# A nanobody against a Caulobacter DUF11 domain

The surface covered by this nanobody (VHH) was a stretch of β-strands and adjoining loops on a DUF11 domain-containing protein from an unclassified Caulobacter. It mixed small and hydrophobic side chains with a few charged ones. All structures and binding outcomes described here were computed, not measured.

Target sequence: MGLVIGAPFGWLAKPPPKIIKPTTVRAAVGLPVEVSRGFPQGEEIIFTVRVRNKTPRVFASVEASCAFVDVTGAVLGSGSQSWSAVGLDQTVVGTIRAPALLGTTKAECQARGE

Starting nanobody: QVQLQESGGGLVQAGGSLRLSCAASGSISSNHAMGWYRQAPGKQRELVAAIRNPSRIIYANSVKGRFTISRDNAANTVYLQMNSLKPEDTAVYYCNVIQRVGPNSFDIYWGQGTQVTVSS

Predicted structure:
């Protein structure tokens, strides 16, 4: 039956049957991330990273990944931080620690949720 | 795209040594670094060592003096020599490549990991 109209009479517009796909896996989604300037502490450089989930999804995991770069933009290495079970509108904060290096001046970060 | 294959993991007694290898294939930009990361159960993945070139090498404090990273540029292969291994070095070890692809933009590629287990 193609046309269905309203409850209790069955004839005024009713939404079509919901088709539920069997796949529950969700694709990774890019998320905005903020990263601090580097703060030297002992033999490390500390970067604070902050990710807010502004989407309507709950993510099983969120990962922030950062490139350590020097003043010329040369990539020296990377670091990461992850969080589990990040709900909508939740903000997660963490640190990424670089070993002390000649030339590391900042971290450039990206985040994704799954 | 870059593909990474780690090898060389295994079981070793405390005080022993292992050498990990990671071969990279595909398109790698001139502005990149390769490295080794590890993840023990229940812990965050952490940097072990990274190399841009022989004069630009990073080690985590916990492995400094015991581990040596090196690279064969002709083979696009990075190595991690792990000496004086301790039970706390037990983890899955991942190779990675991080490369710049634009202003404030980079790609990260990970291998599948190789298990290192250090028994006491």

Residues are numbered sequentially along each chain, without an antibody numbering scheme. Each design mutated the template, meaning the best nanobody so far, and was compared with it.

## Design 1: R52Y

In CDR2, Arg52 lay against target Ala74 and hydrogen-bonded to the backbone of Val75. With tyrosine, predicted binding was weaker. The ring touched both residues but made no hydrogen bond, and the binder shifted, loosening Phe106 from target Ser65 and Cys109. The lost backbone bond probably mattered.

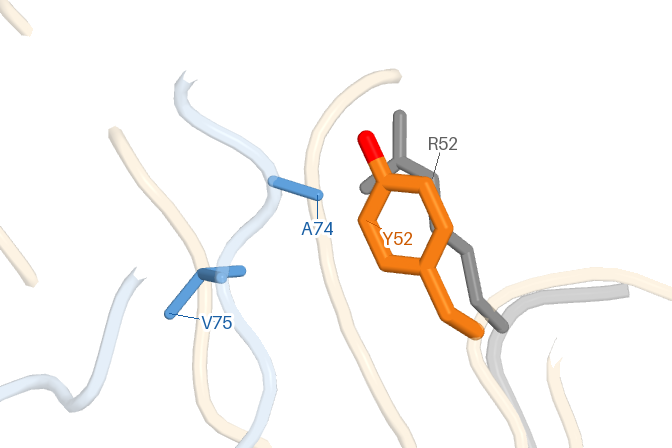
R52Y beside target Ala74 and Val75, with the old binder overlaid on the new pose (old side chain gray, new orange, target blue). Only one of the repeated predictions is pictured each time, with dashes for its possible hydrogen bonds; the discussion ignores those that don't recur across predictions.

## Design 2: I98Q

Ile98 in CDR3 rested on target Ala67, Val75, Gly77 and Ser78. Glutamine made predicted binding much weaker, and the binder could not be placed reliably. This largely nonpolar patch probably offered little to a buried amide.

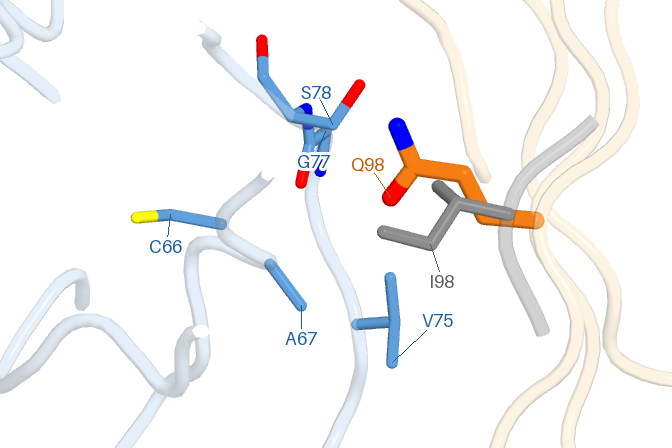
I98Q overlaid on the template's pose, near target Ala67, Val75 and Ser78.

## Design 3: I98Y

Tyrosine was tried next at Ile98, over the same patch. Predicted binding was again far weaker, with no dependable pose. Together, the two results suggested a site suited to a compact hydrophobic side chain.

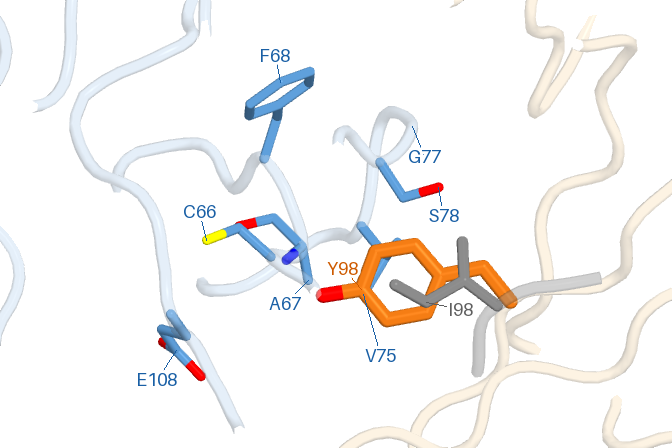
I98Y overlaid on the template's pose, near target Ala67, Val75 and Gly77.

## Design 4: N31L/R52S/R56I/F106Q

Asn31 in CDR1 and Arg52 hydrogen-bonded to the target's Gly73–Val75 backbone, and Arg56 in CDR2 paired with target Asp70. Phe106 in CDR3 covered target Ser65–Ala67 and Glu108–Gln110. Replacing all four gave much weaker predicted binding and an uncertain placement. No single mutation could be blamed.

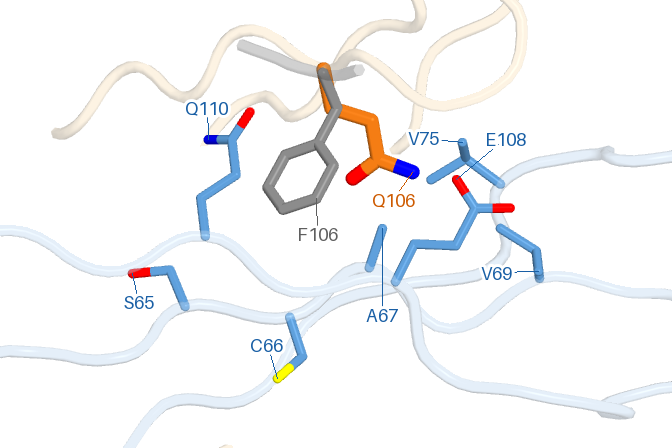
F106Q overlaid on the template's pose, near target Cys66, Ala67 and Gln110.

## Design 5: N104G

Asn104 in CDR3 only grazed target Glu108. Predicted binding was stronger with glycine, and this design became the template. The Gly104 backbone hydrogen-bonded to Glu108, and binder Arg100 gained contact with target Val69, though Leu47 left target Pro99. Removing asparagine may have let the loop settle into that bond.

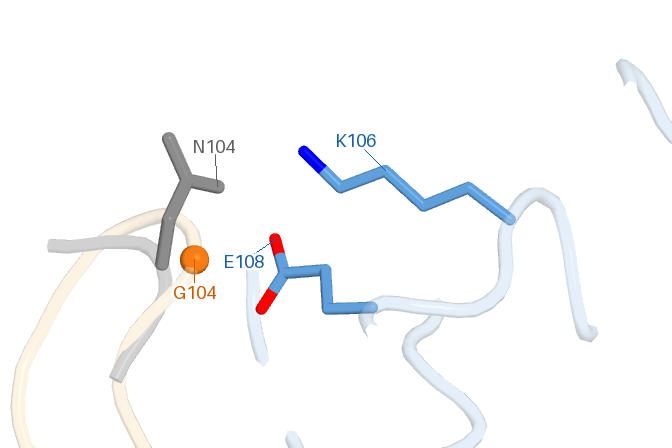
N104G beside target Lys106 and Glu108.

## Design 6: S105V

The next CDR3 residue, Ser105, also just brushed target Glu108. Valine left predicted binding about the same, and the template was kept. It remained as peripheral as serine, and the loss of some binder contacts with target Ser78 had little apparent effect.

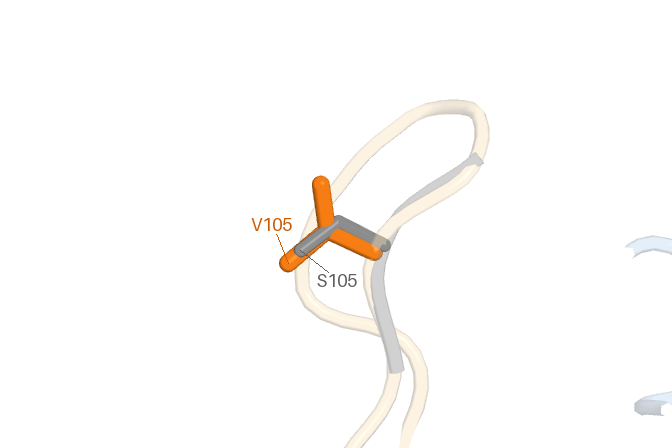
S105V, with no target residue close enough to be drawn.

## Design 7: I58Y

Ile58 in CDR2 sat against target Leu76, Pro99 and Leu102. Predicted binding hardly changed with tyrosine, which was not adopted. The ring kept Pro99 and Leu102 but gave up Leu76, suggesting that this hydrophobic patch accepted more than one shape.

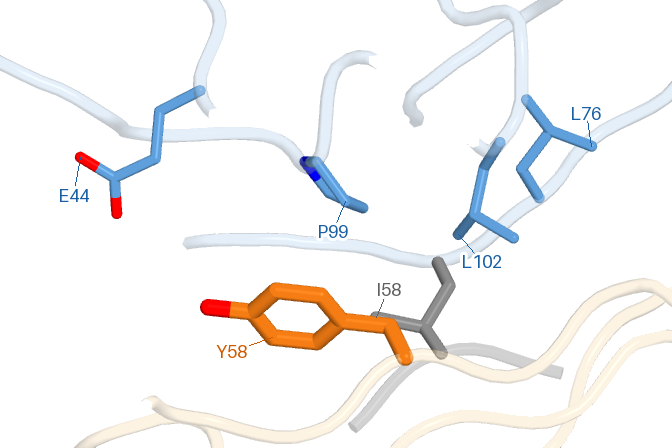
I58Y among target Leu76, Pro99 and Leu102.

## Design 8: H32W

His32 in CDR1 made only glancing contact with target Val75. Tryptophan gave far weaker predicted binding. Its own contact was equally marginal, while binder Gln44 and Arg100 lost packing against target Ser82 and Val69, respectively. These small changes did not explain so large a drop.

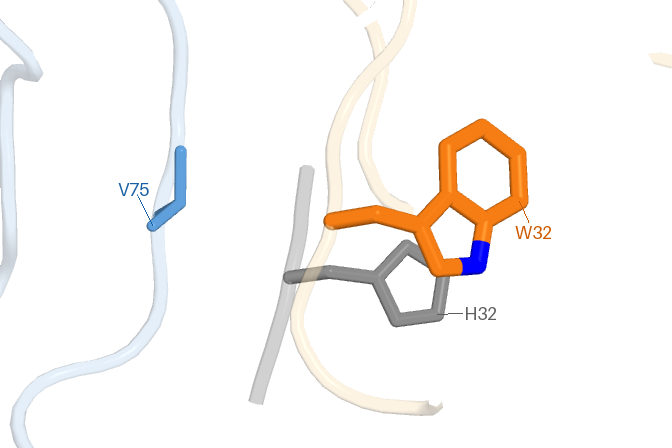
H32W near target Val75.

## Design 9: A33G

The methyl group of Ala33, in CDR1, met target Leu76. Without it, predicted binding was weaker. Gly33 scarcely reached target Val75, and binder Arg100 lost its packing there. The methyl probably filled a small hydrophobic space.

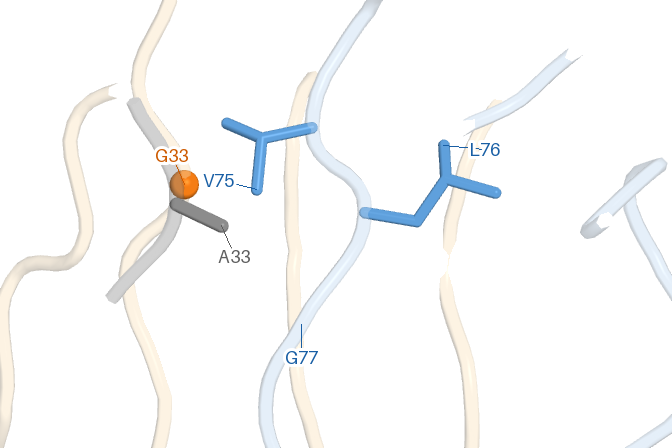
A33G beside target Val75, Leu76 and Gly77.

## Design 10: F106R

Phe106 lay across target Ser65, Cys66, Ala67, Cys109 and Gln110, and its backbone hydrogen-bonded to Gln110. Arginine brought much weaker predicted binding and no trustworthy pose. A flexible, charged chain was probably a poor substitute for a flat ring on these strands.

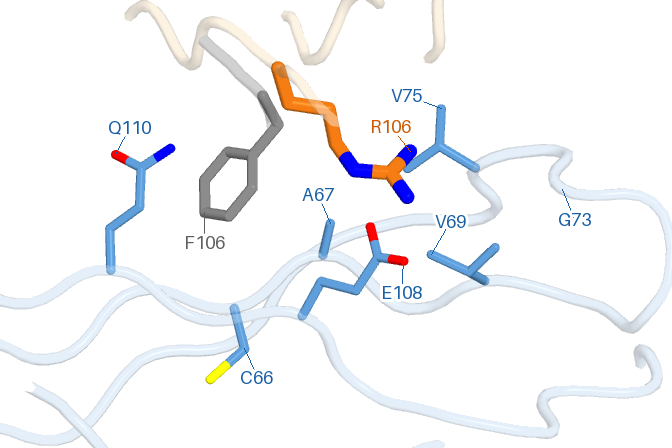
F106R overlaid on the template's pose, near target Cys66, Ala67 and Gln110.

## Design 11: A33V

Ala33, next to target Leu76, was now enlarged to valine. Predicted binding came out weaker. Val33 touched both Val75 and Leu76, but framework Tyr37 and Gln44 lost contacts with target Ser78 and Ser82. The branched side chain may have nudged the binder away, making alanine the best fit of the three sizes.

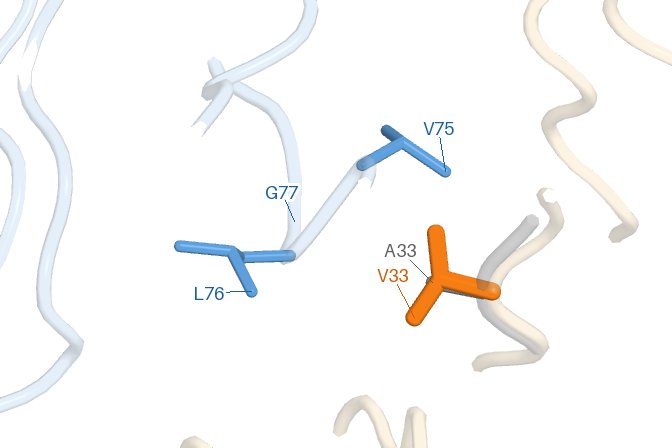
A33V beside target Val75 and Leu76, with the old binder overlaid on the new pose.

## Design 12: H32Y/A33V/G104N/I108M

His32 and Ala33 bordered target Val75 and Leu76, Gly104 bonded to target Glu108, and binder Ile108 in CDR3 skimmed target Ser78. The combination had far weaker predicted binding and no reliable pose. It included the unfavorable Val33 and undid N104G, but the individual contributions could not be separated.

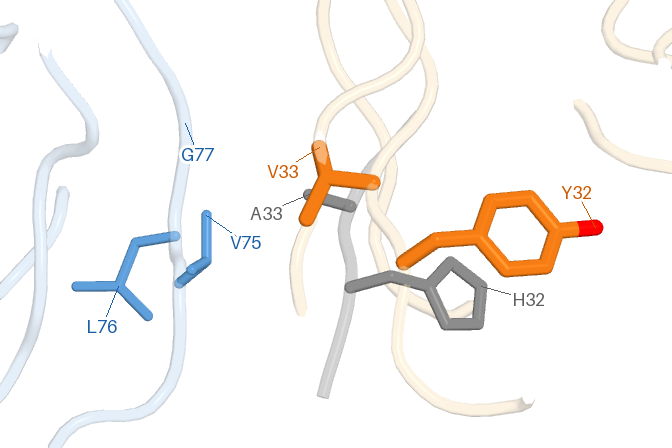
A33V and H32Y near target Val75, Leu76 and Gly77.

## Design 13: I108T

Binder Ile108, with its faint contact to target Ser78, was changed alone. Threonine made predicted binding weaker. It had no lasting target contact, and binder Arg100 left target Val69. Isoleucine may have supported the CDR3 loop, though the contacts gave no clear explanation.

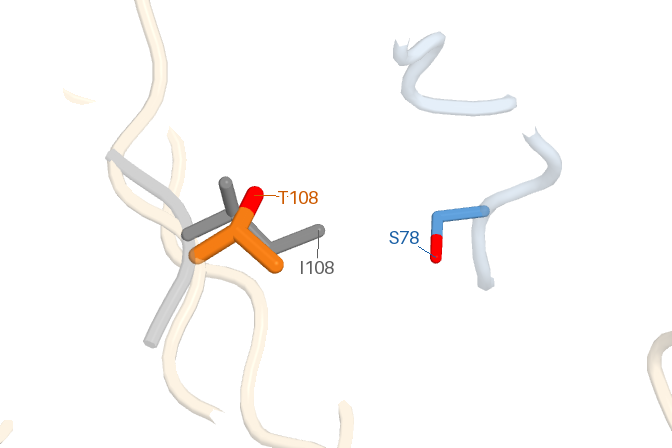
I108T near target Ser78.

## Design 14: F106N

Phe106, spanning the target strands around Cys66 and Cys109, was replaced by asparagine. Weaker predicted binding followed. Asn106 kept contact with Ala67 and hydrogen-bonded to target Glu108, but lost the other packing and the Gln110 bond. A new polar contact apparently could not replace the ring's broad coverage.

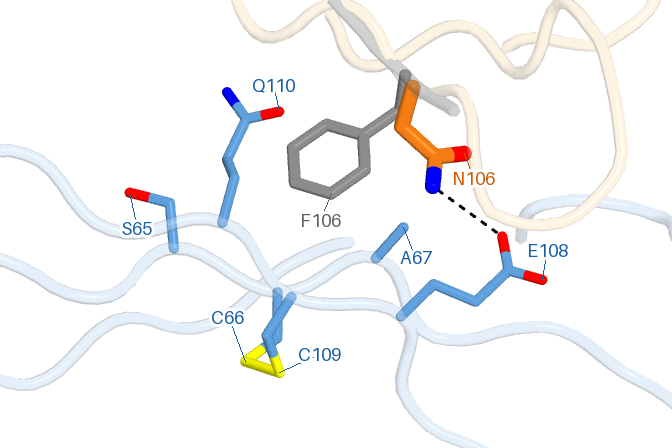
F106N beside target Ala67, Glu108 and Gln110.

## Design 15: I58F/R100H/G104Y/F106E

Ile58 touched the target's Pro99 patch, and Phe106 covered the strands around Cys66. Arg100 in CDR3 lay along target Val69, Gly73 and Val75 and formed a salt bridge with Glu108, which Gly104 also bonded. Predicted binding was much weaker, with no credible placement. Trading a cation and a ring for histidine and glutamate near Glu108 was a plausible cause, but was not isolated.

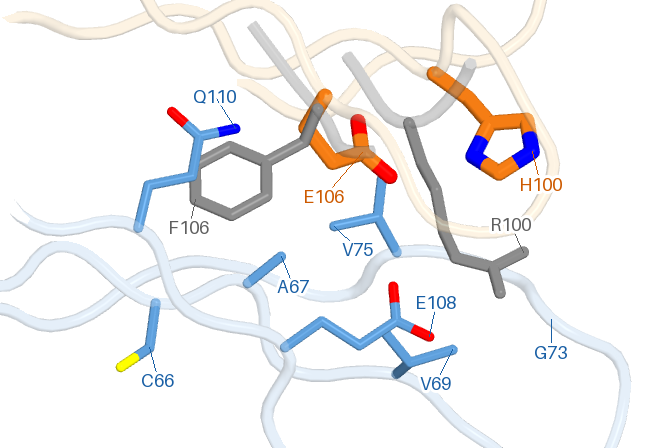
F106E and R100H overlaid on the template's pose, near target Ala67, Val75 and Glu108.

## Design 16: N96D

At the base of CDR3, Asn96 hydrogen-bonded to target Ser78. Aspartate gave stronger predicted binding and was carried into the template. Asp96 kept the bond, and framework Leu47 regained target Pro99. A carboxylate may accept the serine hydroxyl's hydrogen bond better than an amide does.

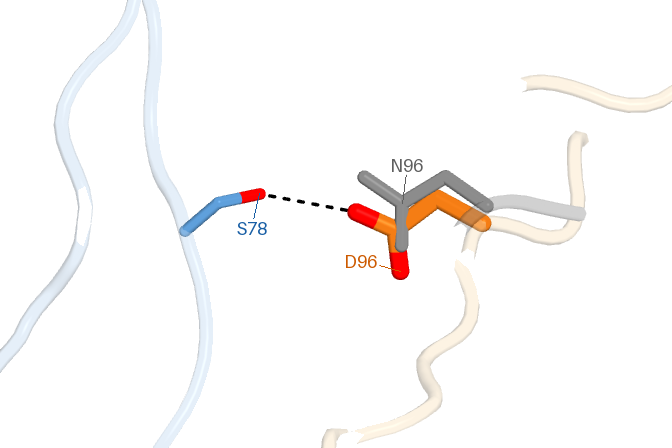
N96D beside target Ser78.

## Design 17: I28L/S29P/R52N/D107N

Ile28 and Ser29 in CDR1 and Asp107 in CDR3 had no persistent target contacts, while Arg52 touched target Ala74 and bonded to the Val75 backbone. Predicted binding was stronger, and all four mutations entered the template. Asn52 preserved the bond that tyrosine had lost and packed against Leu76, while the other three positions remained out of contact. Binder Asn31 and Arg56 also gained packing against target Ala74 and Leu76, respectively. A closer fit here was possible, but no one mutation could be credited.

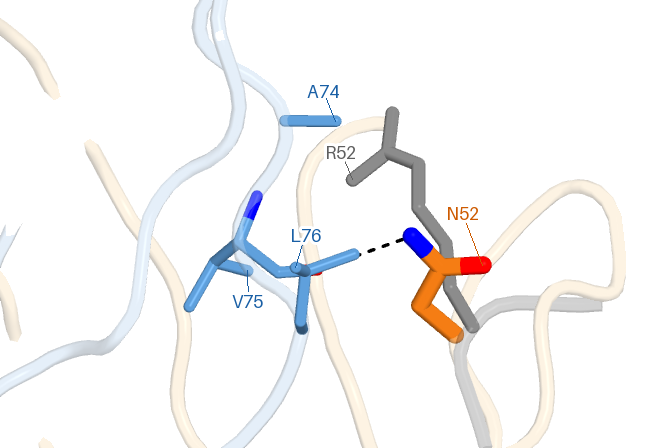
R52N beside target Ala74, Val75 and Leu76.

## Design 18: G104Y

Gly104 held target Glu108 through its backbone. With tyrosine, predicted binding was essentially unchanged, so glycine stayed. Tyr104 kept the bond and added packing against Glu108, while binder Asn31 lost its packing on target Ala74. The backbone bond thus seemed to matter more than side-chain size.

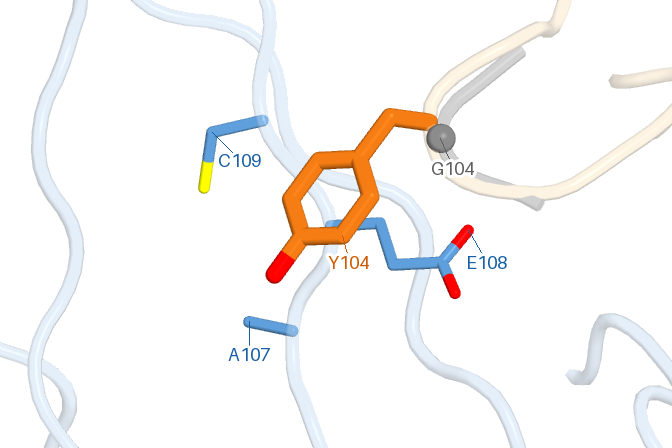
G104Y beside target Ala107, Glu108 and Cys109.

## Design 19: A50H

Ala50 in CDR2 lightly touched target Leu76 and Gly77. Histidine led to weaker predicted binding. It packed against Gly77 and Ser78 and bonded to the Ser78 backbone, but binder Tyr37 lost its packing and Asp96 its hydrogen bond at that serine. The ring probably crowded out existing partners.

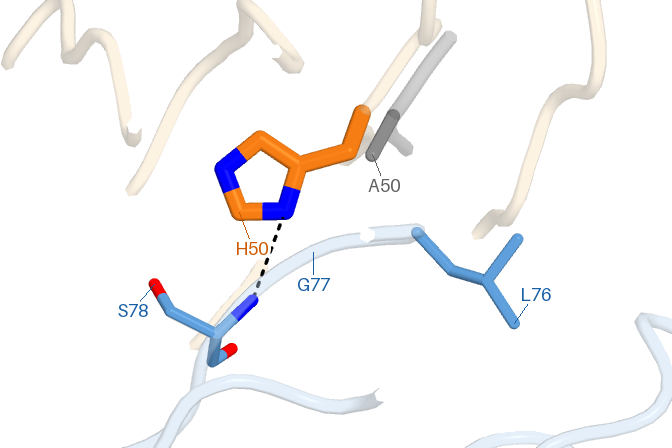
A50H beside target Leu76, Gly77 and Ser78.

## The resulting nanobody

Design 17 was the best overall, carrying I28L/S29P/R52N/N96D/N104G/D107N. Its modelled interface was confident, and its predicted binding was much stronger than that of the starting nanobody.

Final sequence: QVQLQESGGGLVQAGGSLRLSCAASGSLPSNHAMGWYRQAPGKQRELVAAINNPSRIIYANSVKGRFTISRDNAANTVYLQMNSLKPEDTAVYYCDVIQRVGPGSFNIYWGQGTQVTVSS

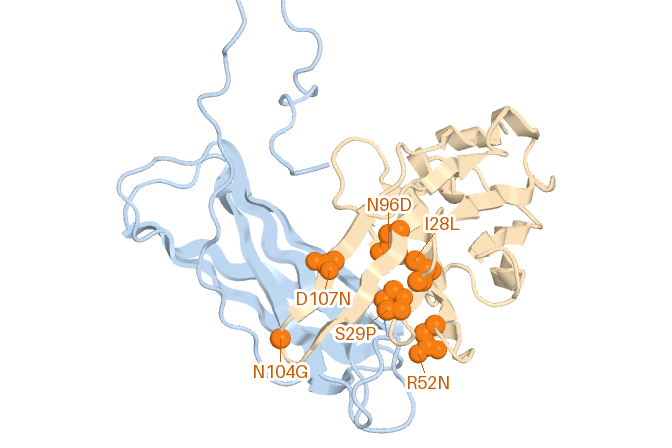
The whole final complex, with the target pale blue, the binder pale orange and side chains that differ from the start as orange spheres.

## What this target wants from a binder

The predictions favored two hydrophobic anchors in CDR3: compact Ile98 over target Ala67, Val75 and Gly77, and aromatic Phe106 across the strands bearing Cys66 and Cys109. Around them, the preferred designs made hydrogen bonds from Asn31 and position 52 to the target's Gly73–Val75 backbone, from Asp96 and Tyr37 to target Ser78, and from the backbone of position 104 to target Glu108. Arg100 added a salt bridge to that glutamate, though it was never tested alone.

Alanine was preferred at binder positions 33 and 50, while 58, 104 and 105 each tolerated a larger residue. The predictions argued against polar or charged replacements for either anchor, tyrosine at 52 or 98, tryptophan at 32, threonine at 108, and added bulk that gains contacts at the expense of those around target Ser78.